Client: The target is 12990_t:CDS:1 from Ambispora gerdemannii: MPEQSVTPSNSVYDAQHEEIDIFLESIKNKPILEQKQKLGDRLFPKVKATVKSLGMKAQASKVTIILLDTDDLRELAHSMNDPDRFKVKVEAAVAKIATGSIAAK

The starting antibody Fv is: VH: QVQLQQSGAELSKPGASVKMSCKASGYTFTEYDMHWIKQRPGQGLEWIGYIYPGQGITEYNQNFKDKATLTADKSSSTAYMELSSLTSEDSAVYYCARESFTFDYWGQGTTLTVSS VL: DIQLTQSPSSLAVSAGDNVTMSCKSSQSLGTPFTDLTDFAWYQQKPGQSPKLLIYWGSFRYSGVPDRFTGSGSGTDFTLTISRVQVEDLAIYYCHQGDTPPTFGGGTKLEIK

Folding the sequences together gives this model.
Amino acid sequence: MPEQSVTPSNSVYDAQHEEIDIFLESIKNKPILEQKQKLGDRLFPKVKATVKSLGMKAQASKVTIILLDTDDLRELAHSMNDPDRFKVKVEAAVAKIATGSIAAK
Amino acid sequence: QVQLQQSGAELSKPGASVKMSCKASGYTFTEYDMHWIKQRPGQGLEWIGYIYPGQGITEYNQNFKDKATLTADKSSSTAYMELSSLTSEDSAVYYCARESFTFDYWGQGTTLTVSS
Amino acid sequence: DIQLTQSPSSLAVSAGDNVTMSCKSSQSLGTPFTDLTDFAWYQQKPGQSPKLLIYWGSFRYSGVPDRFTGSGSGTDFTLTISRVQVEDLAIYYCHQGDTPPTFGGGTKLEIK
């Protein structure tokens, strides 16, 4: 049996982790608000998909802004490839949006 | 390159309905909300609602929930808005707009004139 | 609903001038710890659809010249245009993305 086995969990995870580290390296010397802009641009599609898949009515833009309010942008960036951890972060951000956002169902 | 191509101008009578379209190209139609915005002369911009084509989720401004119906056809990457029970107050330019962080791409607008 | 009040409603300036226009929100916008807000500025030239200039209160959209600067937080937001050019003739709208999203009434900029 020819062996060209890609073990998707480990090799895919390592490549995703390295890709995020390359991104973080590319922005590390920029002012903090520019780092947040660049990370926010990457976060937004994932936030949108997560909010919609969970049936939440929260606005992805506002959720993304709240996620960026952190002292640890590295941990936030890596959370994009950890679906369970990212879901928890999105849920917490949605909970911080008081009344006045798109109503949750 | 992202483009939103809206259907042509409409002339309608009071009490009728009209359905206008917004054809999207240059991006994955199902991944972004499509919004509709009304612009009357002298009254600025007014948000109508959105559709998320990937799941058919809609949300409406309370002022338009009995006026507008938003639909989408994923196979043609086209969003639609139907306006019912037309009055002269519905005479306006109507825009579709894609939402990323905010409305980053807008259609060219569809002018609706409601006259007897 | 959050009301956005723009001032002035119109102004006329000479090319090369610096201009500032204001947008005031009826409720505080933003997060507790940053100036990032779901707040945007749009430019609408005569006969055209609106175009995005500024998002998150202060970030220029791709391709927007750096003479356009958004600033402010809370209830008070400002768009500044340095060295105004003839092609900047437009109506400028502020926008907040809370629910429902709302727009200001616009500031019309004319170039003498």

Consultant: Every structure and change in binding here comes from prediction, not laboratory measurement.

Client: Numbering sequentially along each chain, the first step puts asparagine in place of heavy-chain Glu31, tryptophan in place of heavy-chain Tyr50 and glycine in place of light-chain Pro101. Does it hold on as well?

Consultant: Tyr50 hydrogen-bonds to the target's Lys52, while the other two only graze the target. The variant is predicted to hold less well. Tryptophan rests against Lys52 without that bond, and heavy-chain Phe101 loses its backbone bond to target Ser61. Either loss could contribute.

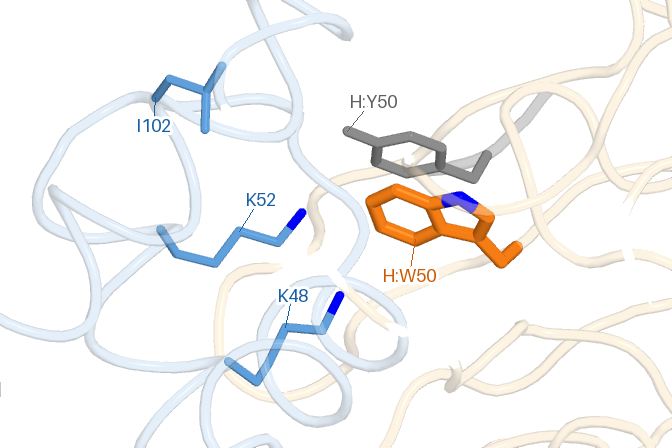
Tryptophan in place of heavy-chain Tyr50, by target Lys48 and Lys52, with old side chains gray, new ones orange and target residues blue. In every panel, a dashed line is a polar contact in that particular model; only those that persist from model to model count as bonds in the text.

Client: Evaluate threonine in place of heavy-chain Asp33, tryptophan in place of light-chain Leu36 and methionine in place of light-chain Tyr55.

Consultant: Asp33 forms salt bridges with the target's Lys48 and Lys52, Leu36 lies against its Leu68, and Tyr55 hydrogen-bonds to its Gln37. Predicted affinity falls sharply, and no reliable complex emerges. Losing the charge and the hydroxyl may matter, but the swaps cannot be separated.

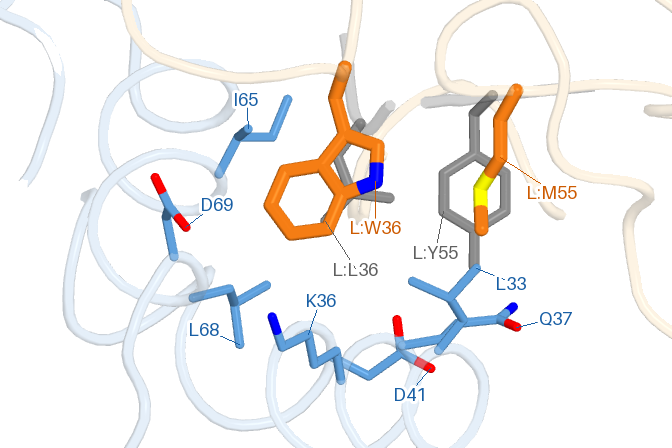
Tryptophan in place of light-chain Leu36 and methionine in place of light-chain Tyr55, near target Gln37 and Leu68.

Client: Is binding preserved with lysine in place of light-chain Pro32?

Consultant: This CDR-L1 proline just brushes target Asp69. Predicted binding is essentially preserved. Lysine only skims target Ser101, suggesting a peripheral position. The starting design remains the incumbent.

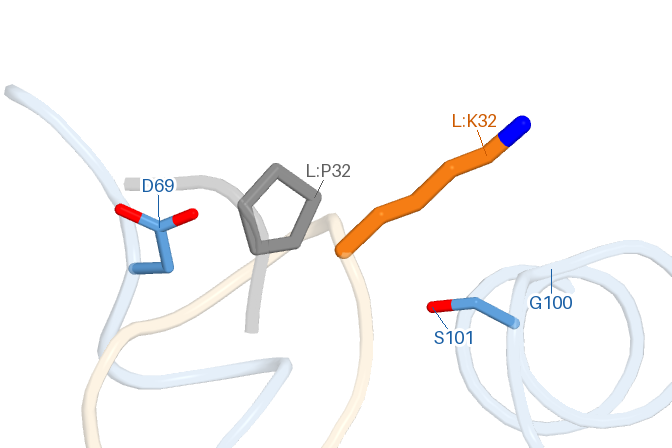
Lysine in place of light-chain Pro32, near target Asp69 and Ser101.

Client: Can I safely order tyrosine in place of heavy-chain Phe101, valine in place of light-chain Thr34 and leucine in place of light-chain Phe59?

Consultant: On the target, Phe101 covers Gly40, Asp41 and Phe44, Thr34 meets Asp69, and Phe59 meets Leu33 and Gln37. Binding is expected to hold steady, so the incumbent stays. Tyrosine adds hydrogen bonds around Asp41 but leaves Phe44, valine keeps Asp69, and leucine keeps only Leu33. Gains and losses may cancel.

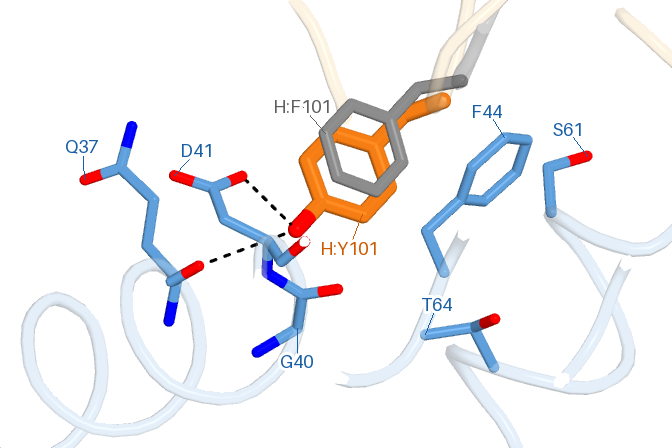
Tyrosine in place of heavy-chain Phe101, by target Gly40, Asp41 and Phe44.

Client: With heavy-chain tyrosine in place of Asp33, methionine in place of Glu99 and leucine in place of Ser100, does it still hold on?

Consultant: Both acids pair with target Lys48, and Ser100 grazes target Phe44. The predicted hold is far weaker, with no dependable placement. Stripping negative charge from beside the lysine is a plausible cause.

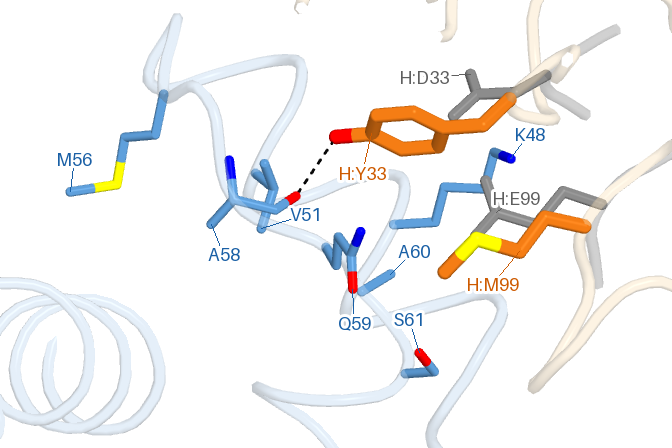
Tyrosine in place of heavy-chain Asp33 and methionine in place of heavy-chain Glu99, near target Lys48.

Client: Evaluate asparagine in place of heavy-chain Phe101, phenylalanine in place of light-chain Leu36 and glutamate in place of light-chain Asp98.

Consultant: Phe101, in CDR-H3, covers the target's Gly40 to Phe44 stretch, Leu36 meets its Leu68, and Asp98 pairs with its Lys62. Predicted affinity increases, making this the incumbent. Asparagine hydrogen-bonds to Gly40's backbone while touching Phe44, and glutamate keeps the salt bridge. Phenylalanine spreads across target Leu33, Lys36, Ile65 and Leu68, a largely greasy patch suited to a ring. No swap earns the credit alone.

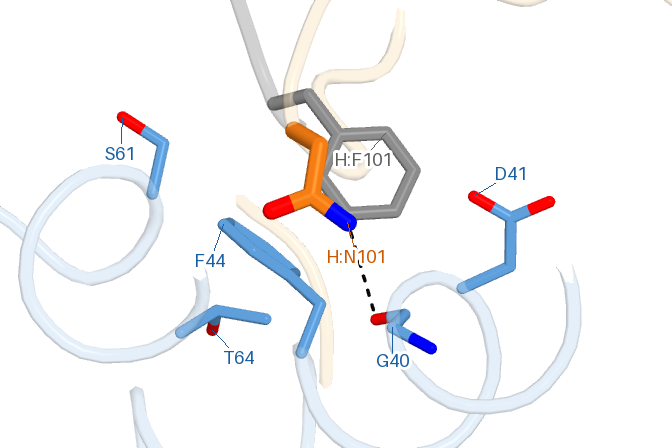
Asparagine in place of heavy-chain Phe101, by target Gly40 and Phe44.

Client: Is binding preserved with glutamate in place of heavy-chain Ile57?

Consultant: This CDR-H2 isoleucine leans on target Lys52. Predicted binding is preserved and improved, and the swap joins the incumbent. Glutamate keeps that contact and forms salt bridges with target Lys48 and Lys52. Matching their charge apparently outweighs polar contacts lost elsewhere, including heavy-chain Tyr50's bond to Lys52.

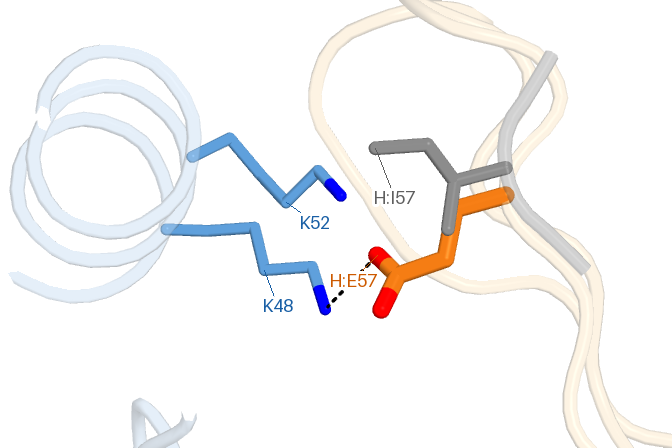
Glutamate in place of heavy-chain Ile57, by target Lys48 and Lys52.

Client: Can I order glutamate in place of heavy-chain Tyr52 without losing binding?

Consultant: Tyr52 lies against the same target lysines. Binding is predicted to drop. The new glutamate pairs with Lys52, but heavy-chain Glu57 loses its hold there. Probably the acids compete, and the ring's support for the lysine stems is missed.

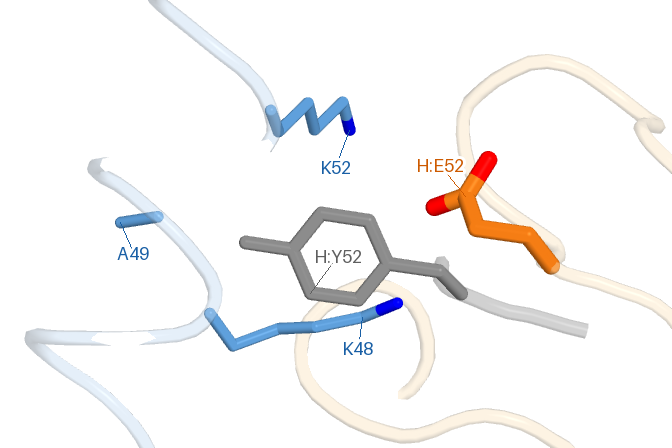
Glutamate in place of heavy-chain Tyr52, by target Lys48 and Lys52.

Client: Does it hold on with histidine in place of heavy-chain Tyr52, alanine in place of heavy-chain Asn101 and serine in place of light-chain Trp56?

Consultant: Tyr52 supports the lysines, Asn101 bonds to target Gly40, and Trp56 covers target Gly40, Thr64, Ile65 and Leu68. The modelled hold is much poorer, and the binding position becomes uncertain. All three side chains shrink, plausibly leaving too little contact surface.

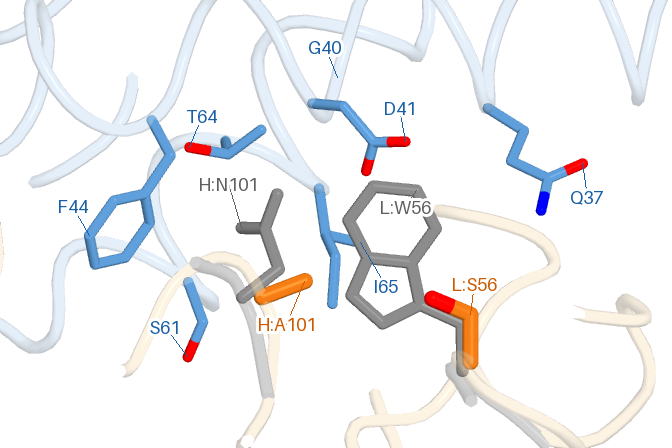
Serine in place of light-chain Trp56 and alanine in place of heavy-chain Asn101, laid onto the earlier pose near target Gly40, Phe44 and Ile65.

Client: Evaluate aspartate in place of light-chain Glu98.

Consultant: Glu98, in CDR-L3, pairs with target Lys62. There is no discernible effect on predicted affinity, and glutamate stays. Aspartate makes the same salt bridge, so the earlier gain probably came from the accompanying swaps.

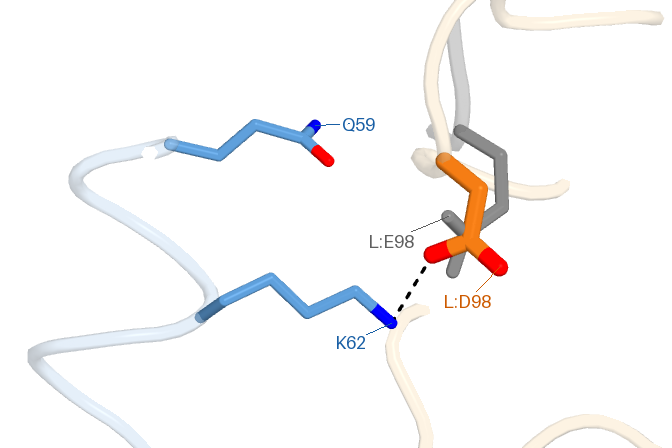
Aspartate in place of light-chain Glu98, by target Lys62.

Client: Is binding preserved with aspartate in place of light-chain Thr34?

Consultant: Thr34 now sits against target Ile65. Predicted binding is about unchanged, and threonine stays. Aspartate finds no lasting partner, but neighbouring light-chain Asp35 pairs with target Lys36, perhaps compensating.

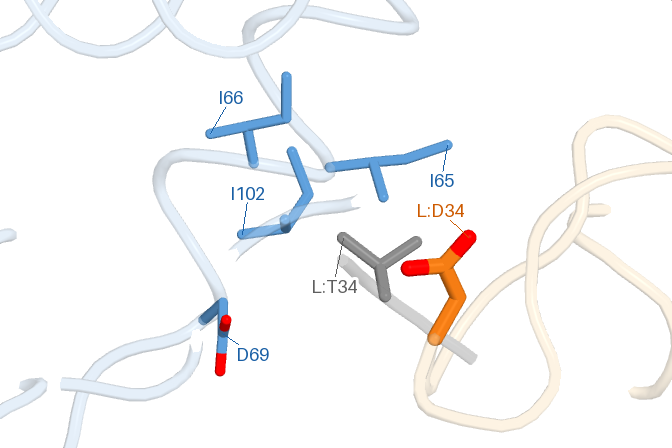
Aspartate in place of light-chain Thr34, near target Ile65 and Ile66.

Client: Can I safely order glutamate in place of heavy-chain Gln55?

Consultant: Gln55 rests on target Lys52. Binding is expected to hold steady, so the incumbent stands. Glutamate rests there too without forming a salt bridge, so its charge seems to add nothing.

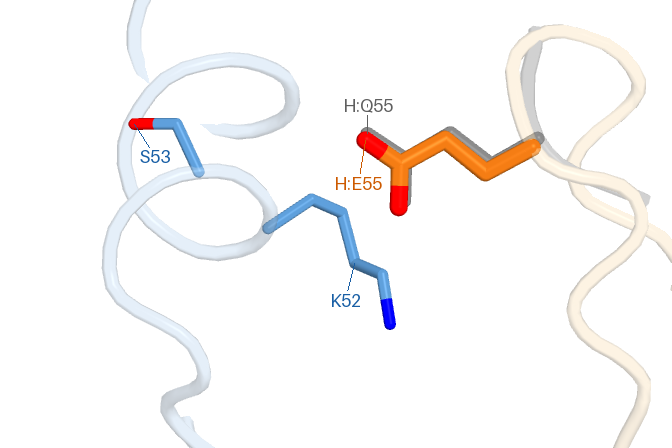
Glutamate in place of heavy-chain Gln55, by target Lys52 and Ser53.

Client: Does it hold on with light-chain glycine in place of Pro32, lysine in place of Phe33 and leucine in place of Phe36?

Consultant: The first two hardly reach the target, while Phe36 spans its greasy patch. The predicted hold weakens. Leucine keeps target Ile65 and Leu68 but loses Leu33 and Lys36, and the binder shifts, drawing heavy-chain Tyr32 off target Phe44 and Pro45. The missing ring may be responsible, though glycine could also loosen the loop.

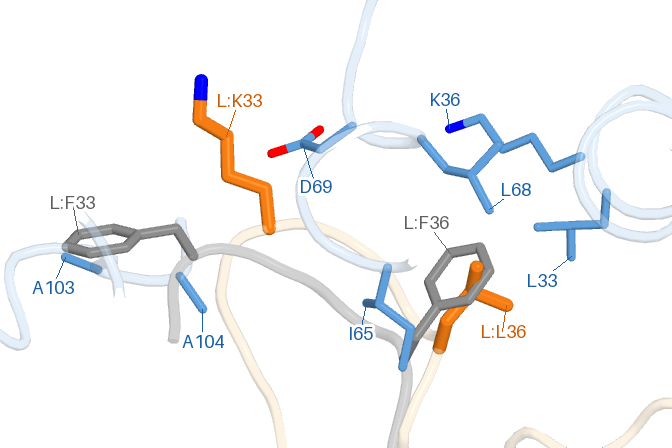
Leucine in place of light-chain Phe36 and lysine in place of light-chain Phe33, near target Leu33, Ile65, Leu68 and Asp69.

Client: Evaluate tryptophan in place of heavy-chain Glu99, isoleucine in place of heavy-chain Ser100 and threonine in place of light-chain Tyr55.

Consultant: Glu99 touches target Phe44, Ser100 grazes it, and Tyr55 now hydrogen-bonds to target Gln37 and Asp41. Predicted affinity decreases greatly. Both bulky newcomers touch Phe44, but heavy-chain Asn101 loses Phe44 and its Gly40 bond, and threonine scarcely reaches Gln37. Crowding and lost hydrogen bonds may both contribute.

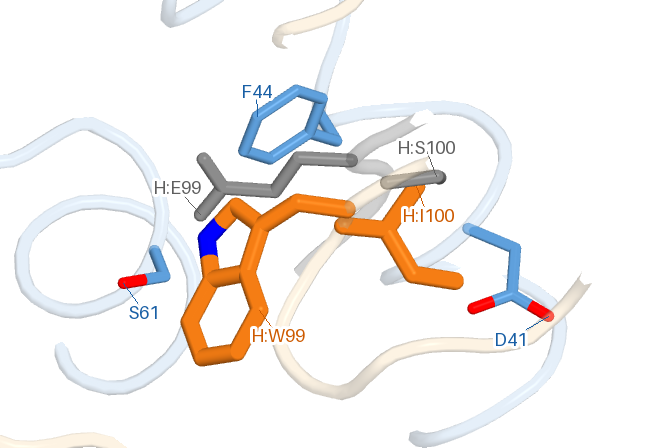
Isoleucine in place of heavy-chain Ser100 and tryptophan in place of heavy-chain Glu99, by target Asp41 and Phe44.

Client: Is binding preserved with leucine in place of light-chain Phe59 alone?

Consultant: This CDR-L2 ring meets target Leu33 and Gln37. Predicted binding improves, giving a new incumbent. Leucine keeps only Gln37, but light-chain Asp35, Trp56 and Thr99 gain polar contacts with target Lys36, Ser61 and Gln59, respectively. The smaller side chain may let the light chain settle. It brought no net gain in the earlier combination, so context probably matters.

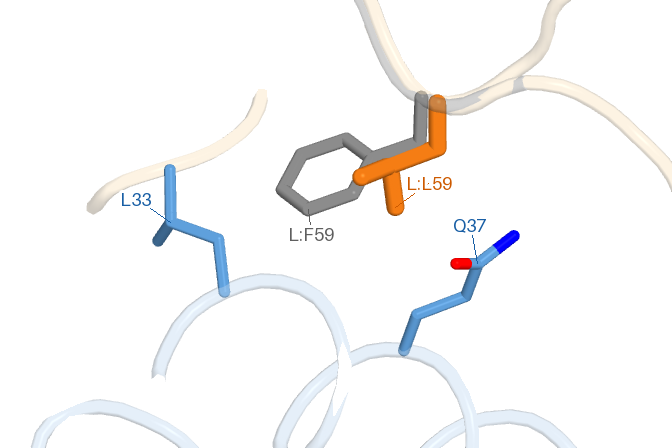
Leucine in place of light-chain Phe59, by target Leu33 and Gln37.

Client: Can I order tryptophan in place of light-chain Tyr55 without losing binding?

Consultant: This framework tyrosine hydrogen-bonds to target Gln37 and Asp41. Binding is predicted to drop. Tryptophan touches both but bonds to neither, and light-chain Asp35 loses its salt bridge. This polar spot seems to need the hydroxyl.

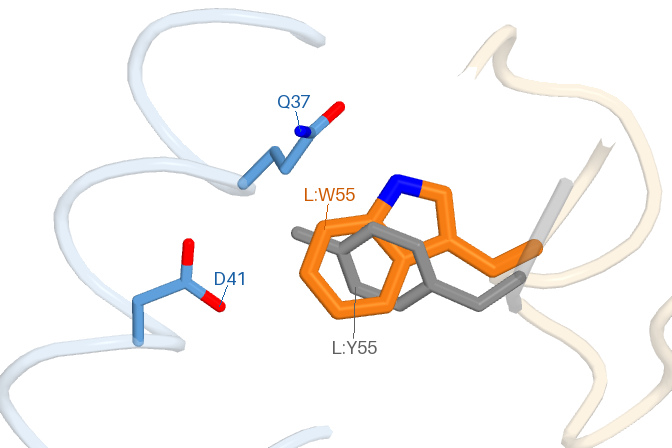
Tryptophan in place of light-chain Tyr55, by target Gln37 and Asp41.

Client: Which design is best overall?

Consultant: The incumbent, with heavy-chain Glu57 and Asn101 and light-chain Phe36, Leu59 and Glu98. It is predicted to bind far better than the start, with a confidently modelled interface: VH: QVQLQQSGAELSKPGASVKMSCKASGYTFTEYDMHWIKQRPGQGLEWIGYIYPGQGETEYNQNFKDKATLTADKSSSTAYMELSSLTSEDSAVYYCARESNTFDYWGQGTTLTVSS VL: DIQLTQSPSSLAVSAGDNVTMSCKSSQSLGTPFTDFTDFAWYQQKPGQSPKLLIYWGSLRYSGVPDRFTGSGSGTDFTLTISRVQVEDLAIYYCHQGETPPTFGGGTKLEIK

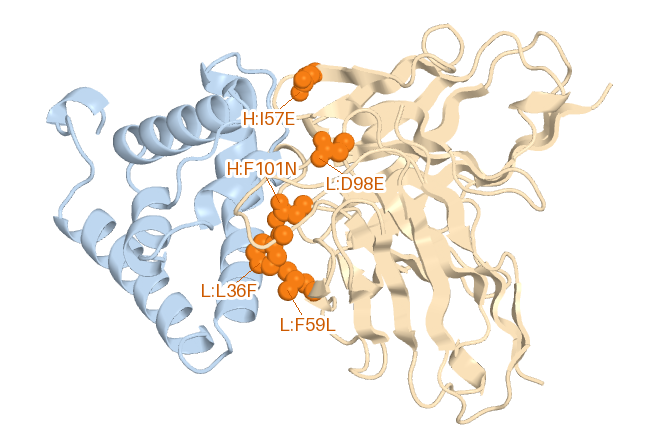
The final complex, with the target pale blue, the binder pale orange and side chains differing from the start as orange spheres.

Client: What does this target want from a binder?

Consultant: The predictions favor acids at heavy-chain 33 and 57 facing target Lys48 and Lys52, with heavy-chain Tyr52 alongside, and either acid at light-chain 98 facing target Lys62. They favor light-chain Tyr55 for target Gln37 and Asp41, with leucine at light-chain 59. Light-chain Phe36 and Trp56 cover the hydrophobic patch around target Ile65, and heavy-chain Asn101 bonds to target Gly40, though these three, like Asp33, were only changed in combinations.

They argue against trading heavy-chain Tyr52 for another acid, or giving up light-chain Tyr55's hydroxyl. More tentatively, avoid bulky hydrophobic residues at heavy-chain 99 and 100, removing heavy-chain Asp33's charge, or shrinking the aromatics over the hydrophobic patch.